Designing an antibody against an Actinomycetes glyoxalase

The target is a glyoxalase from Actinomycetes: MIRFACVTVDAADPYELAHWWAGATGWAVEEGAQAGDDQVMLQAPGAPGQPDVLFLRVPEGKSVKNRLHFDVEAAPGGSRDAEVERLVKLGAVPYEDHRAAEGGKGWMTLLDPEGNEFCICSNEAERAVTG

The starting antibody Fv, with each chain numbered sequentially: VH: EVQLVQSGAEVKKPGASVKVSCKASGYSSTFKIIYWVRQAPGQGLEWIGEIFIQNGGTNFNEKFKSRATLTVDTSTSTAYLELSSLRSEDTAVYYCARTSKKDYWGQGTLVTVSS VL: DIQMTQSPSSLSASVGDRVTITCKASQNIKEYLAWFQQKPGKAPKGLIRSATSLYSGVPSRFSGSGSGTDFTLTISSLQPEDFATYYCQQFRNTPWTFGQGTKVEIK

Computed backbone of the complex, before any changes:
């Protein structure tokens, strides 16, 4: 039987990409990580089912859409649309806007600074709103 | 203890090729990328390129891209630099290195190109 | 390619002197800078990575500072074993270019 150890994200600059995702998630980059390191760990805050994310330097760039991507949501008390605005200001790139789907409770696909697709979705509180 | 051990000195004629090996001895999870650097007699350091052990991907200094080939044999933990169409100015000590979080260098391989 | 320019090209110093070597990048490389020491007939040895962080086993008399384009290696009190050539190297963009070197010689 196997179990997940971490999620690995290939990157041109692991240090910069890890810190971008740290700003996006509020997670901490591993202690001792430094500019130019060929691997950098973004540490999950210890919640069950949330593995660490390893950023690993690779020579090839992205040439086609990813077949795996993250689905994320605003933390409790936040909103999808506020987080879309914040993430774009942080350096994410709008890619496909599907927020009108599902009665306005859909998702927005963004690209991280290295062009990886991820989706920001409505959270539980937003999905629960009726009218 | 991790060591990078390189093949011995080579003497070549202009126009020939040389293949330098770099073997990792001992276990190391840091053996993911190997850099190649050269140093001509009395000169500074010059980065040639790098190879990613996991998939064989490479980046090169454009100066060397047409003549250099980097390969890896993962079963023997050995990286190789092959440099073709040798010229006298290719006379140098060639190093392999792993210098990320830890600093490992091979002992160097002198390649002498003379007619 | 990013050009790395070291100053001075050589210097003479006495044991106990404070030695300062500078490295300038042709464009912003943030903290993506390492320093190496090389003695004749030997492979280079890493001193500092990420502009300021010492490799394990490097004496505390070595320190690095700077970011962006201007970087400094300092040896606070030169020792007999520190007479060597010093190189900076950027690792912001390939090719990972080196400075031309600074030779530190006994006075």
């Amino acid at each position: 039987m196997i179990r997940f150890a971490c999620v690995t994200v290939d990157a041109a600059d692991p240090y910069e990409l890890a810190h971008w995702w740290a700003g996006a998630t509020g997670w901490a980059v591993e202690e001792g990580a430094q500019a130019g390191d060929d691997q950098v760990m973004l540490q999950a805050p210890g919640a069950p089912g949330q593995p660490d994310v390893l950023f690993l330097r690779v020579p090839e760039g992205k040439s086609v859409k990813n077949r795996l991507h993250f689905d994320v949501e605003a933390a409790p008390g936040g909103s999808r649309d506020a987080e879309v605005e914040r993430l774009v200001k942080l350096g994410a790139v709008p890619y496909e806007d599907h927020r009108a789907a599902e009665g306005g409770k859909g998702w927005m696909t963004l690209l991280d600074p290295e062009g990886n697709e991820f989706c920001i979705c409505s959270n539980e509180a937003e999905r629960a709103v009726t009218g | 203890e991790v060591q990078l051990v390189q093949s011995g000195a080579e003497v070549k004629k202009p126009g020939a090729s040389v293949k330098v090996s770099c073997k990792a001895s001992g276990y190391s999870s840091t053996f993911k990328i190997i850099y190649w650097v050269r140093q001509a007699p009395g000169q500074g350091l010059e980065w040639i390129g790098e190879i990613f052990i996991q998939n064989g991907g490479t980046n090169f200094n454009e100066k060397f891209k047409s003549r250099a080939t980097l390969t890896v044999d993962t079963s023997t933990s050995t990286a190789y630099l092959e440099l073709s169409s040798l010229r006298s100015e290719d006379t140098a000590v060639y190093y392999c290195a792993r210098t990320s979080k830890k600093d490992y260098w091979g002992q160097g391989t002198l390649v002498t190109v003379s007619s | 390619d990013i050009q790395m320019t070291q100053s001075p090209s050589s210097l003479s110093a006495s044991v106990g002197d404070r030695v300062t070597i500078t490295c300038k990048a042709s464009q912003n490389i943030k903290e993506y800078l390492a320093w190496f020491q090389q003695k004749p007939g030997k492979a280079p040895k890493g001193l500092i990575r990420s502009a300021t962080s010492l490799y394990s086993g490097v004496p505390s008399r070595f320190s690095g500072s700077g970011s962006g384009t201007d970087f400094t290696l300092t040896i606070s009190s030169l020792q007999p074993e520190d007479f060597a050539t010093y190189y900076c190297q950027q690792f912001r963009n390939t090719p990972w270019t080196f400075g031309q070197g600074t030779k530190v010689e006994i006075k």

Every structure and binding outcome here is predicted by computer rather than measured.

Mutant 1. Heavy-chain F31Y and S100N together are predicted to boost binding over the starting design. Neither original residue has a steady contact. Y31 now packs against target D38, Q39 and L56 and hydrogen-bonds to the R57 backbone, while N100 rests against target D37 and D38 and hydrogen-bonds to the G36 and D38 backbone. Heavy-chain K101 gains a bond to the target Q39 backbone, and heavy-chain R98 loses its salt bridge to target D38. Polar groups that reach exposed backbone seem to suit this site, though the credit cannot be split. Both mutations are kept.

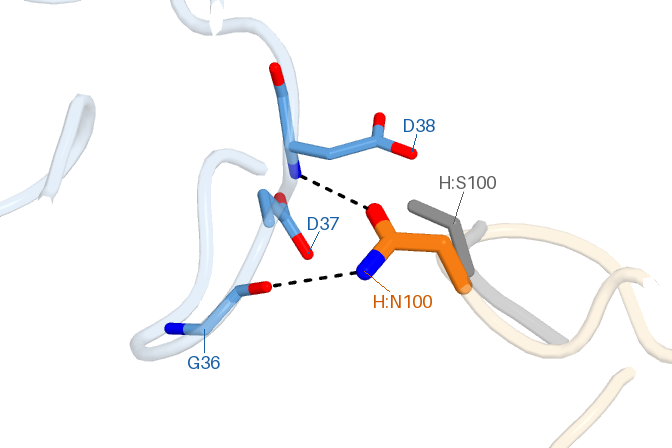
Heavy-chain S100N beside target G36, D37 and D38, with the old side chain gray, the new one orange and target residues blue. Dashes in these pictures mark polar contacts in a single prediction; the text follows the consensus of the predictions, so the two can differ.

Mutant 2. With heavy-chain Y31D, G57S and N100P, predicted binding is weaker than in the best design so far. S57 packs against target P59 and hydrogen-bonds to E60, but positions 31 and 100 lose their hold. Aspartate is short and probably unwelcome near the target's acidic D38, and proline lacks asparagine's hydrogen-bonding amide. The mutations are dropped.

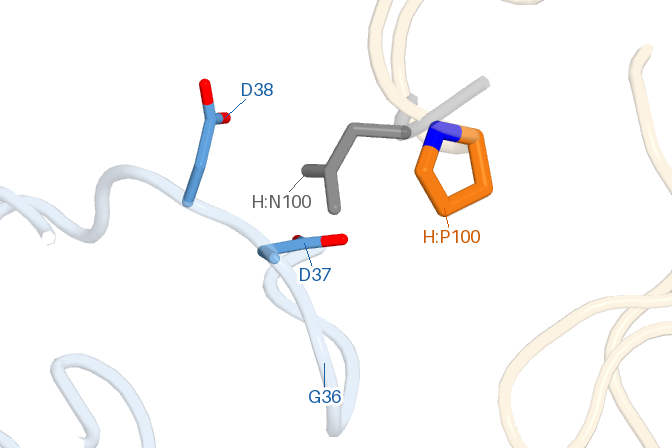
Heavy-chain N100P with target G36, D37 and D38.

Mutant 3. Heavy-chain T58V and light-chain F91W leave predicted binding about the same. Position 58 only grazes target P59 either way, and W91 loses the phenylalanine's packing against target G36. Changes elsewhere may balance out: for example, heavy-chain R98 regains its salt bridge to target D38 as light-chain R92 loses its bridge to target E16. Neither mutation is kept.

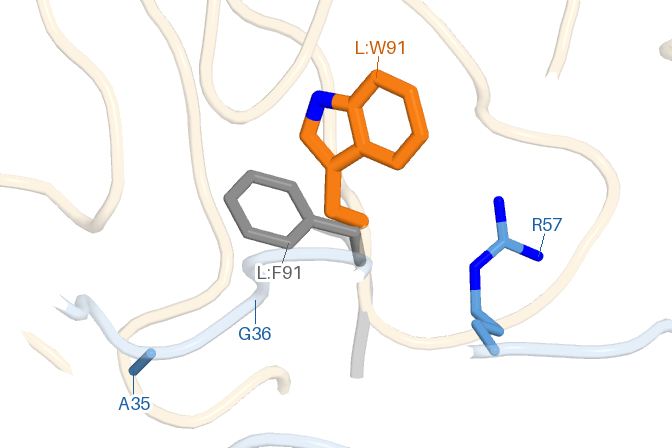
Light-chain F91W with target A35, G36 and R57.

Mutant 4. Heavy-chain E50L and light-chain R92H are predicted to diminish binding sharply. In the best design so far, E50 forms a salt bridge with target R57, and R92 pairs with target D13 and E16. Leucine is uncharged and histidine mostly so, making lost charge pairing a plausible cause. However, the mutant cannot be placed reliably on the target, so its contacts are unknown. It is set aside.

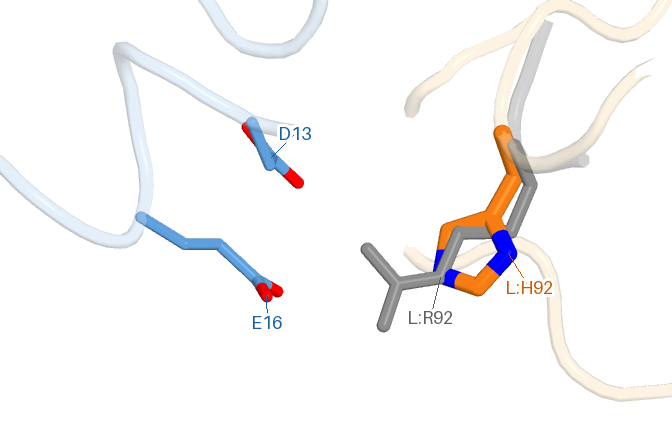
Light-chain R92H, overlaid on the earlier design's pose, with target D13 and E16.

Mutant 5. Light-chain E31R, R49S and R92F make predicted binding far weaker. E31 only brushes target A35, but R49 packs against target Q34 and forms a salt bridge with D37, and R92 pairs with target D13 and E16. Removing these arginines from an acidic surface may be the problem, although no trustworthy complex emerges to confirm it. The best design so far stands.

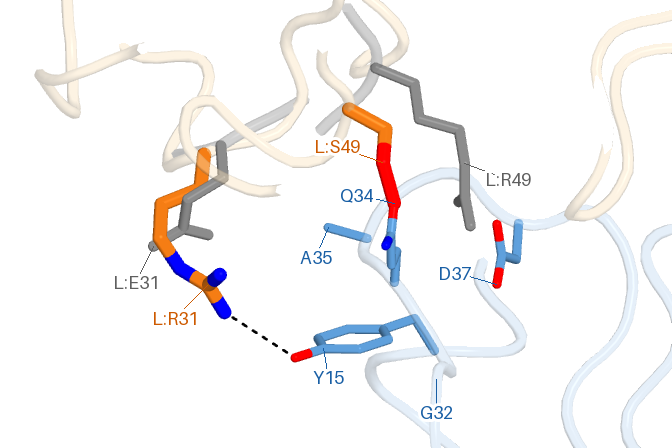
Light-chain R49S and E31R with target Y15, G32, Q34, A35 and D37.

Mutant 6. Light-chain R92S alone leaves predicted binding essentially unchanged. Serine gives up the salt bridges to target D13 and E16 and makes no lasting contact in return, so those bridges appear dispensable. That shifts suspicion in mutants 4 and 5 toward the other mutations, notably heavy-chain E50L and light-chain R49S, though histidine or phenylalanine at 92 could carry costs that serine avoids. R92 stays.

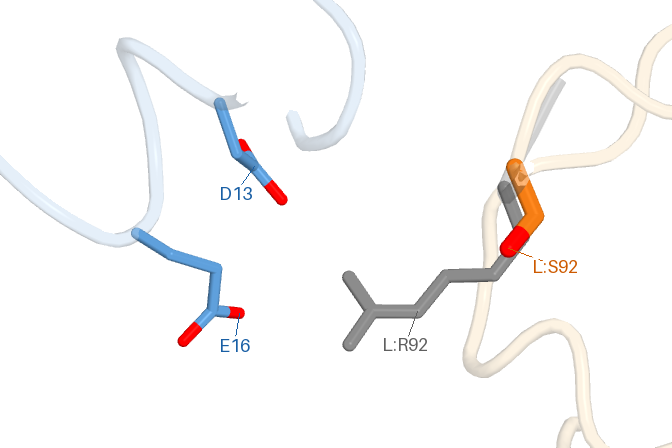
Light-chain R92S with target D13 and E16.

Mutant 7. Heavy-chain S29D, T30P and R98I give stronger predicted binding. Only D29 gains a contact, a hydrogen bond to target Q39. Positions 30 and 98 have no steady contact before or after, and light-chain K30 and R92 lose contacts with target E16. The new bond may help, and proline may stiffen its loop, but the contacts do not fully explain the gain. All three mutations carry forward.

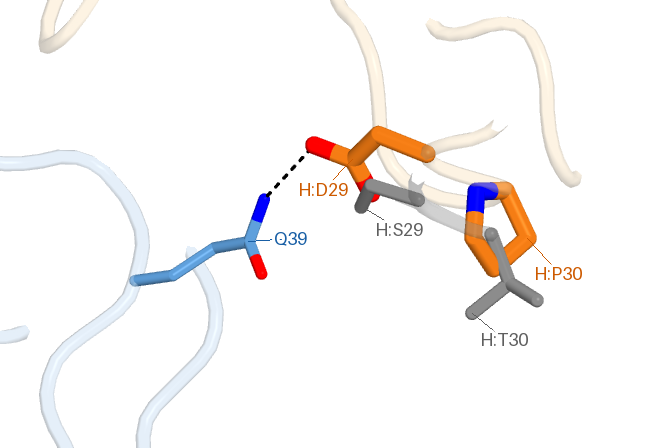
Heavy-chain S29D and T30P with target Q39.

Mutant 8. Light-chain R49T is predicted to diminish binding. This framework arginine lies against target Q34 and forms a salt bridge with D37, whereas the short, neutral threonine scarcely reaches Q34. Heavy-chain K101 picks up a bridge to target D37 but loses its links to target E30 and Q39, and heavy-chain N55 loses its hydrogen bond to target E60. The rearrangement apparently fails to compensate, and R49 is retained.

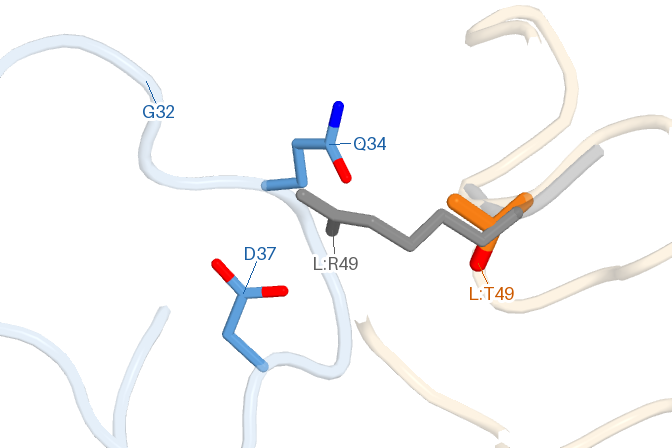
Light-chain R49T with target G32, Q34 and D37.

Mutant 9. With light-chain R49H, predicted binding is weaker. Histidine packs against target Q34 and even hydrogen-bonds to it, but the salt bridge to target D37 is gone. Heavy-chain N100 and K101 also lose bonds to the target backbone at G36 and Q39. Together with the threonine result, this suggests that the position needs arginine's reach and charge. The mutation is discarded.

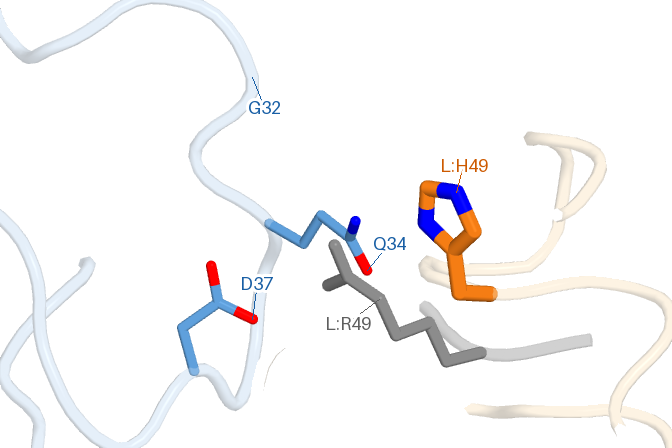
Light-chain R49H with target G32, Q34 and D37.

Mutant 10. Heavy-chain I33W, in CDR-H1, is predicted to boost binding. Isoleucine packs against target D38, while tryptophan lies along target R57, V58 and P59 and hydrogen-bonds to the R57 backbone. A broad ring with its own hydrogen-bond donor seems well matched to this stretch. Nearby, heavy-chain Y31 trades packing against target Q39 for a backbone hydrogen bond, and heavy-chain F52 releases target R57. This becomes the best design so far.

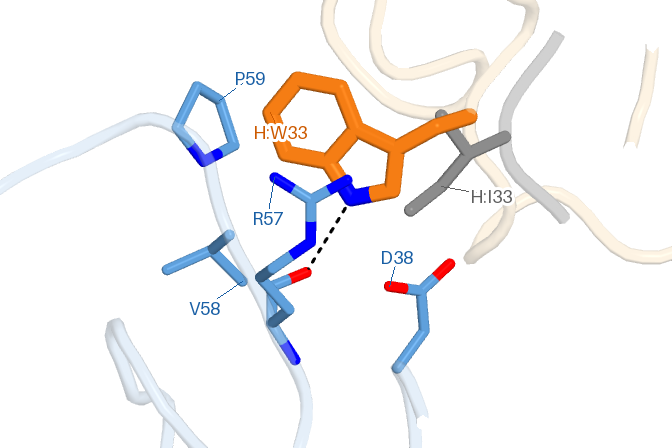
Heavy-chain I33W with target D38, R57, V58 and P59.

Mutant 11. Heavy-chain Y35L makes no appreciable difference to predicted binding. Neither tyrosine nor leucine engages the target consistently, which probably explains why the swap is tolerated. Y35 stays.

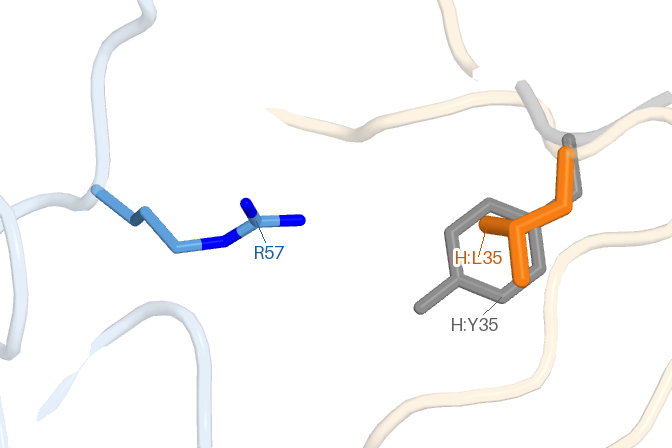
Heavy-chain Y35L with target R57.

Mutant 12. Heavy-chain K32N and F52N yield weaker predicted binding. Position 32 only skims target Q39 with either side chain. F52, however, packs against target V58 and P59, and N52 manages just a glancing contact with target R57. Losing that nonpolar cover is the likelier cause, though the mutations are not tested separately. Both are dropped.

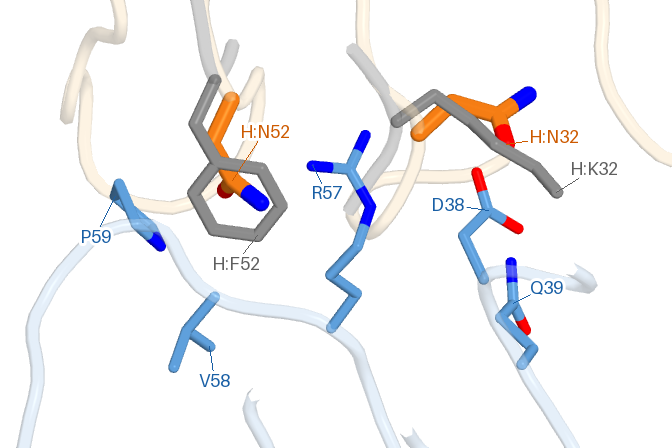
Heavy-chain F52N and K32N with target D38, Q39, R57, V58 and P59.

Mutant 13. Heavy-chain F52Q and light-chain Y32K are predicted to diminish binding greatly. F52 covers target V58 and P59, while Y32 hydrogen-bonds to target D13 and packs against D13, A35 and G36. Flexible polar side chains may be poor substitutes for these flat rings, but the modelled placement is too uncertain to show new contacts or assign blame. Neither mutation carries forward.

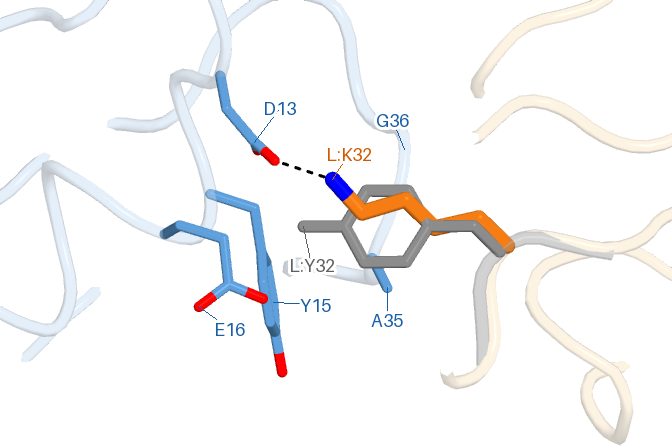
Light-chain Y32K with target D13, Y15, E16, A35 and G36.

Mutant 14. With heavy-chain W33N and G57I, predicted binding is much weaker. N33 hardly reaches target D38 and R57, giving up tryptophan's backbone hydrogen bond and its packing from R57 to P59. I57 gains packing against target P59 and E60, but heavy-chain N55 loses its bond to E60. The missing tryptophan is the likely main cost, given mutant 10, although G57I may contribute. The mutant is not kept.

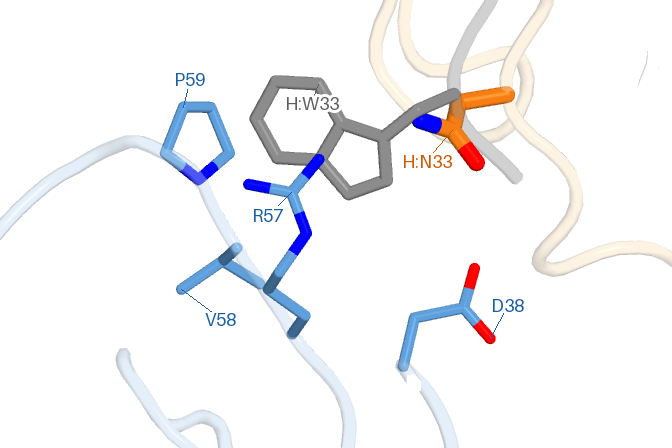
Heavy-chain W33N with target D38, R57, V58 and P59.

The best design overall is mutant 10, which carries heavy-chain S29D, T30P, F31Y, I33W, R98I and S100N with an unchanged light chain. Its predicted binding is far stronger than the starting design's, and its interface is modelled with confidence.

Its sequence: VH: EVQLVQSGAEVKKPGASVKVSCKASGYSDPYKWIYWVRQAPGQGLEWIGEIFIQNGGTNFNEKFKSRATLTVDTSTSTAYLELSSLRSEDTAVYYCAITNKKDYWGQGTLVTVSS VL: DIQMTQSPSSLSASVGDRVTITCKASQNIKEYLAWFQQKPGKAPKGLIRSATSLYSGVPSRFSGSGSGTDFTLTISSLQPEDFATYYCQQFRNTPWTFGQGTKVEIK

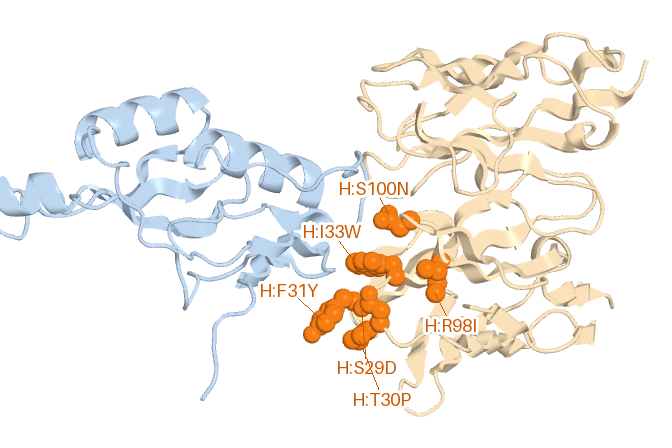
The final complex, with the target pale blue, the binder pale orange and side chains that differ from the start as orange spheres.

The predictions favor a binder that covers the target's R57 to P59 stretch with aromatic rings: tryptophan at heavy-chain 33 and, less certainly, phenylalanine at heavy-chain 52. They also favor arginine at light-chain 49, opposite target D37. Evidence from combined mutations supports heavy-chain Y31 against target Q39 and L56, heavy-chain N100 bonding to the target backbone at G36 and D38, acidic heavy-chain E50 facing target R57, and aromatic light-chain Y32 beside target D13.

The changes to avoid, by these predictions, are replacing those rings with nonaromatic polar side chains, shortening or neutralizing light-chain R49, and probably removing the charge of heavy-chain E50 or the amide of heavy-chain N100. There is more freedom at heavy-chain 35, which accepts leucine, and at light-chain 92, where serine forfeits salt bridges with little predicted effect.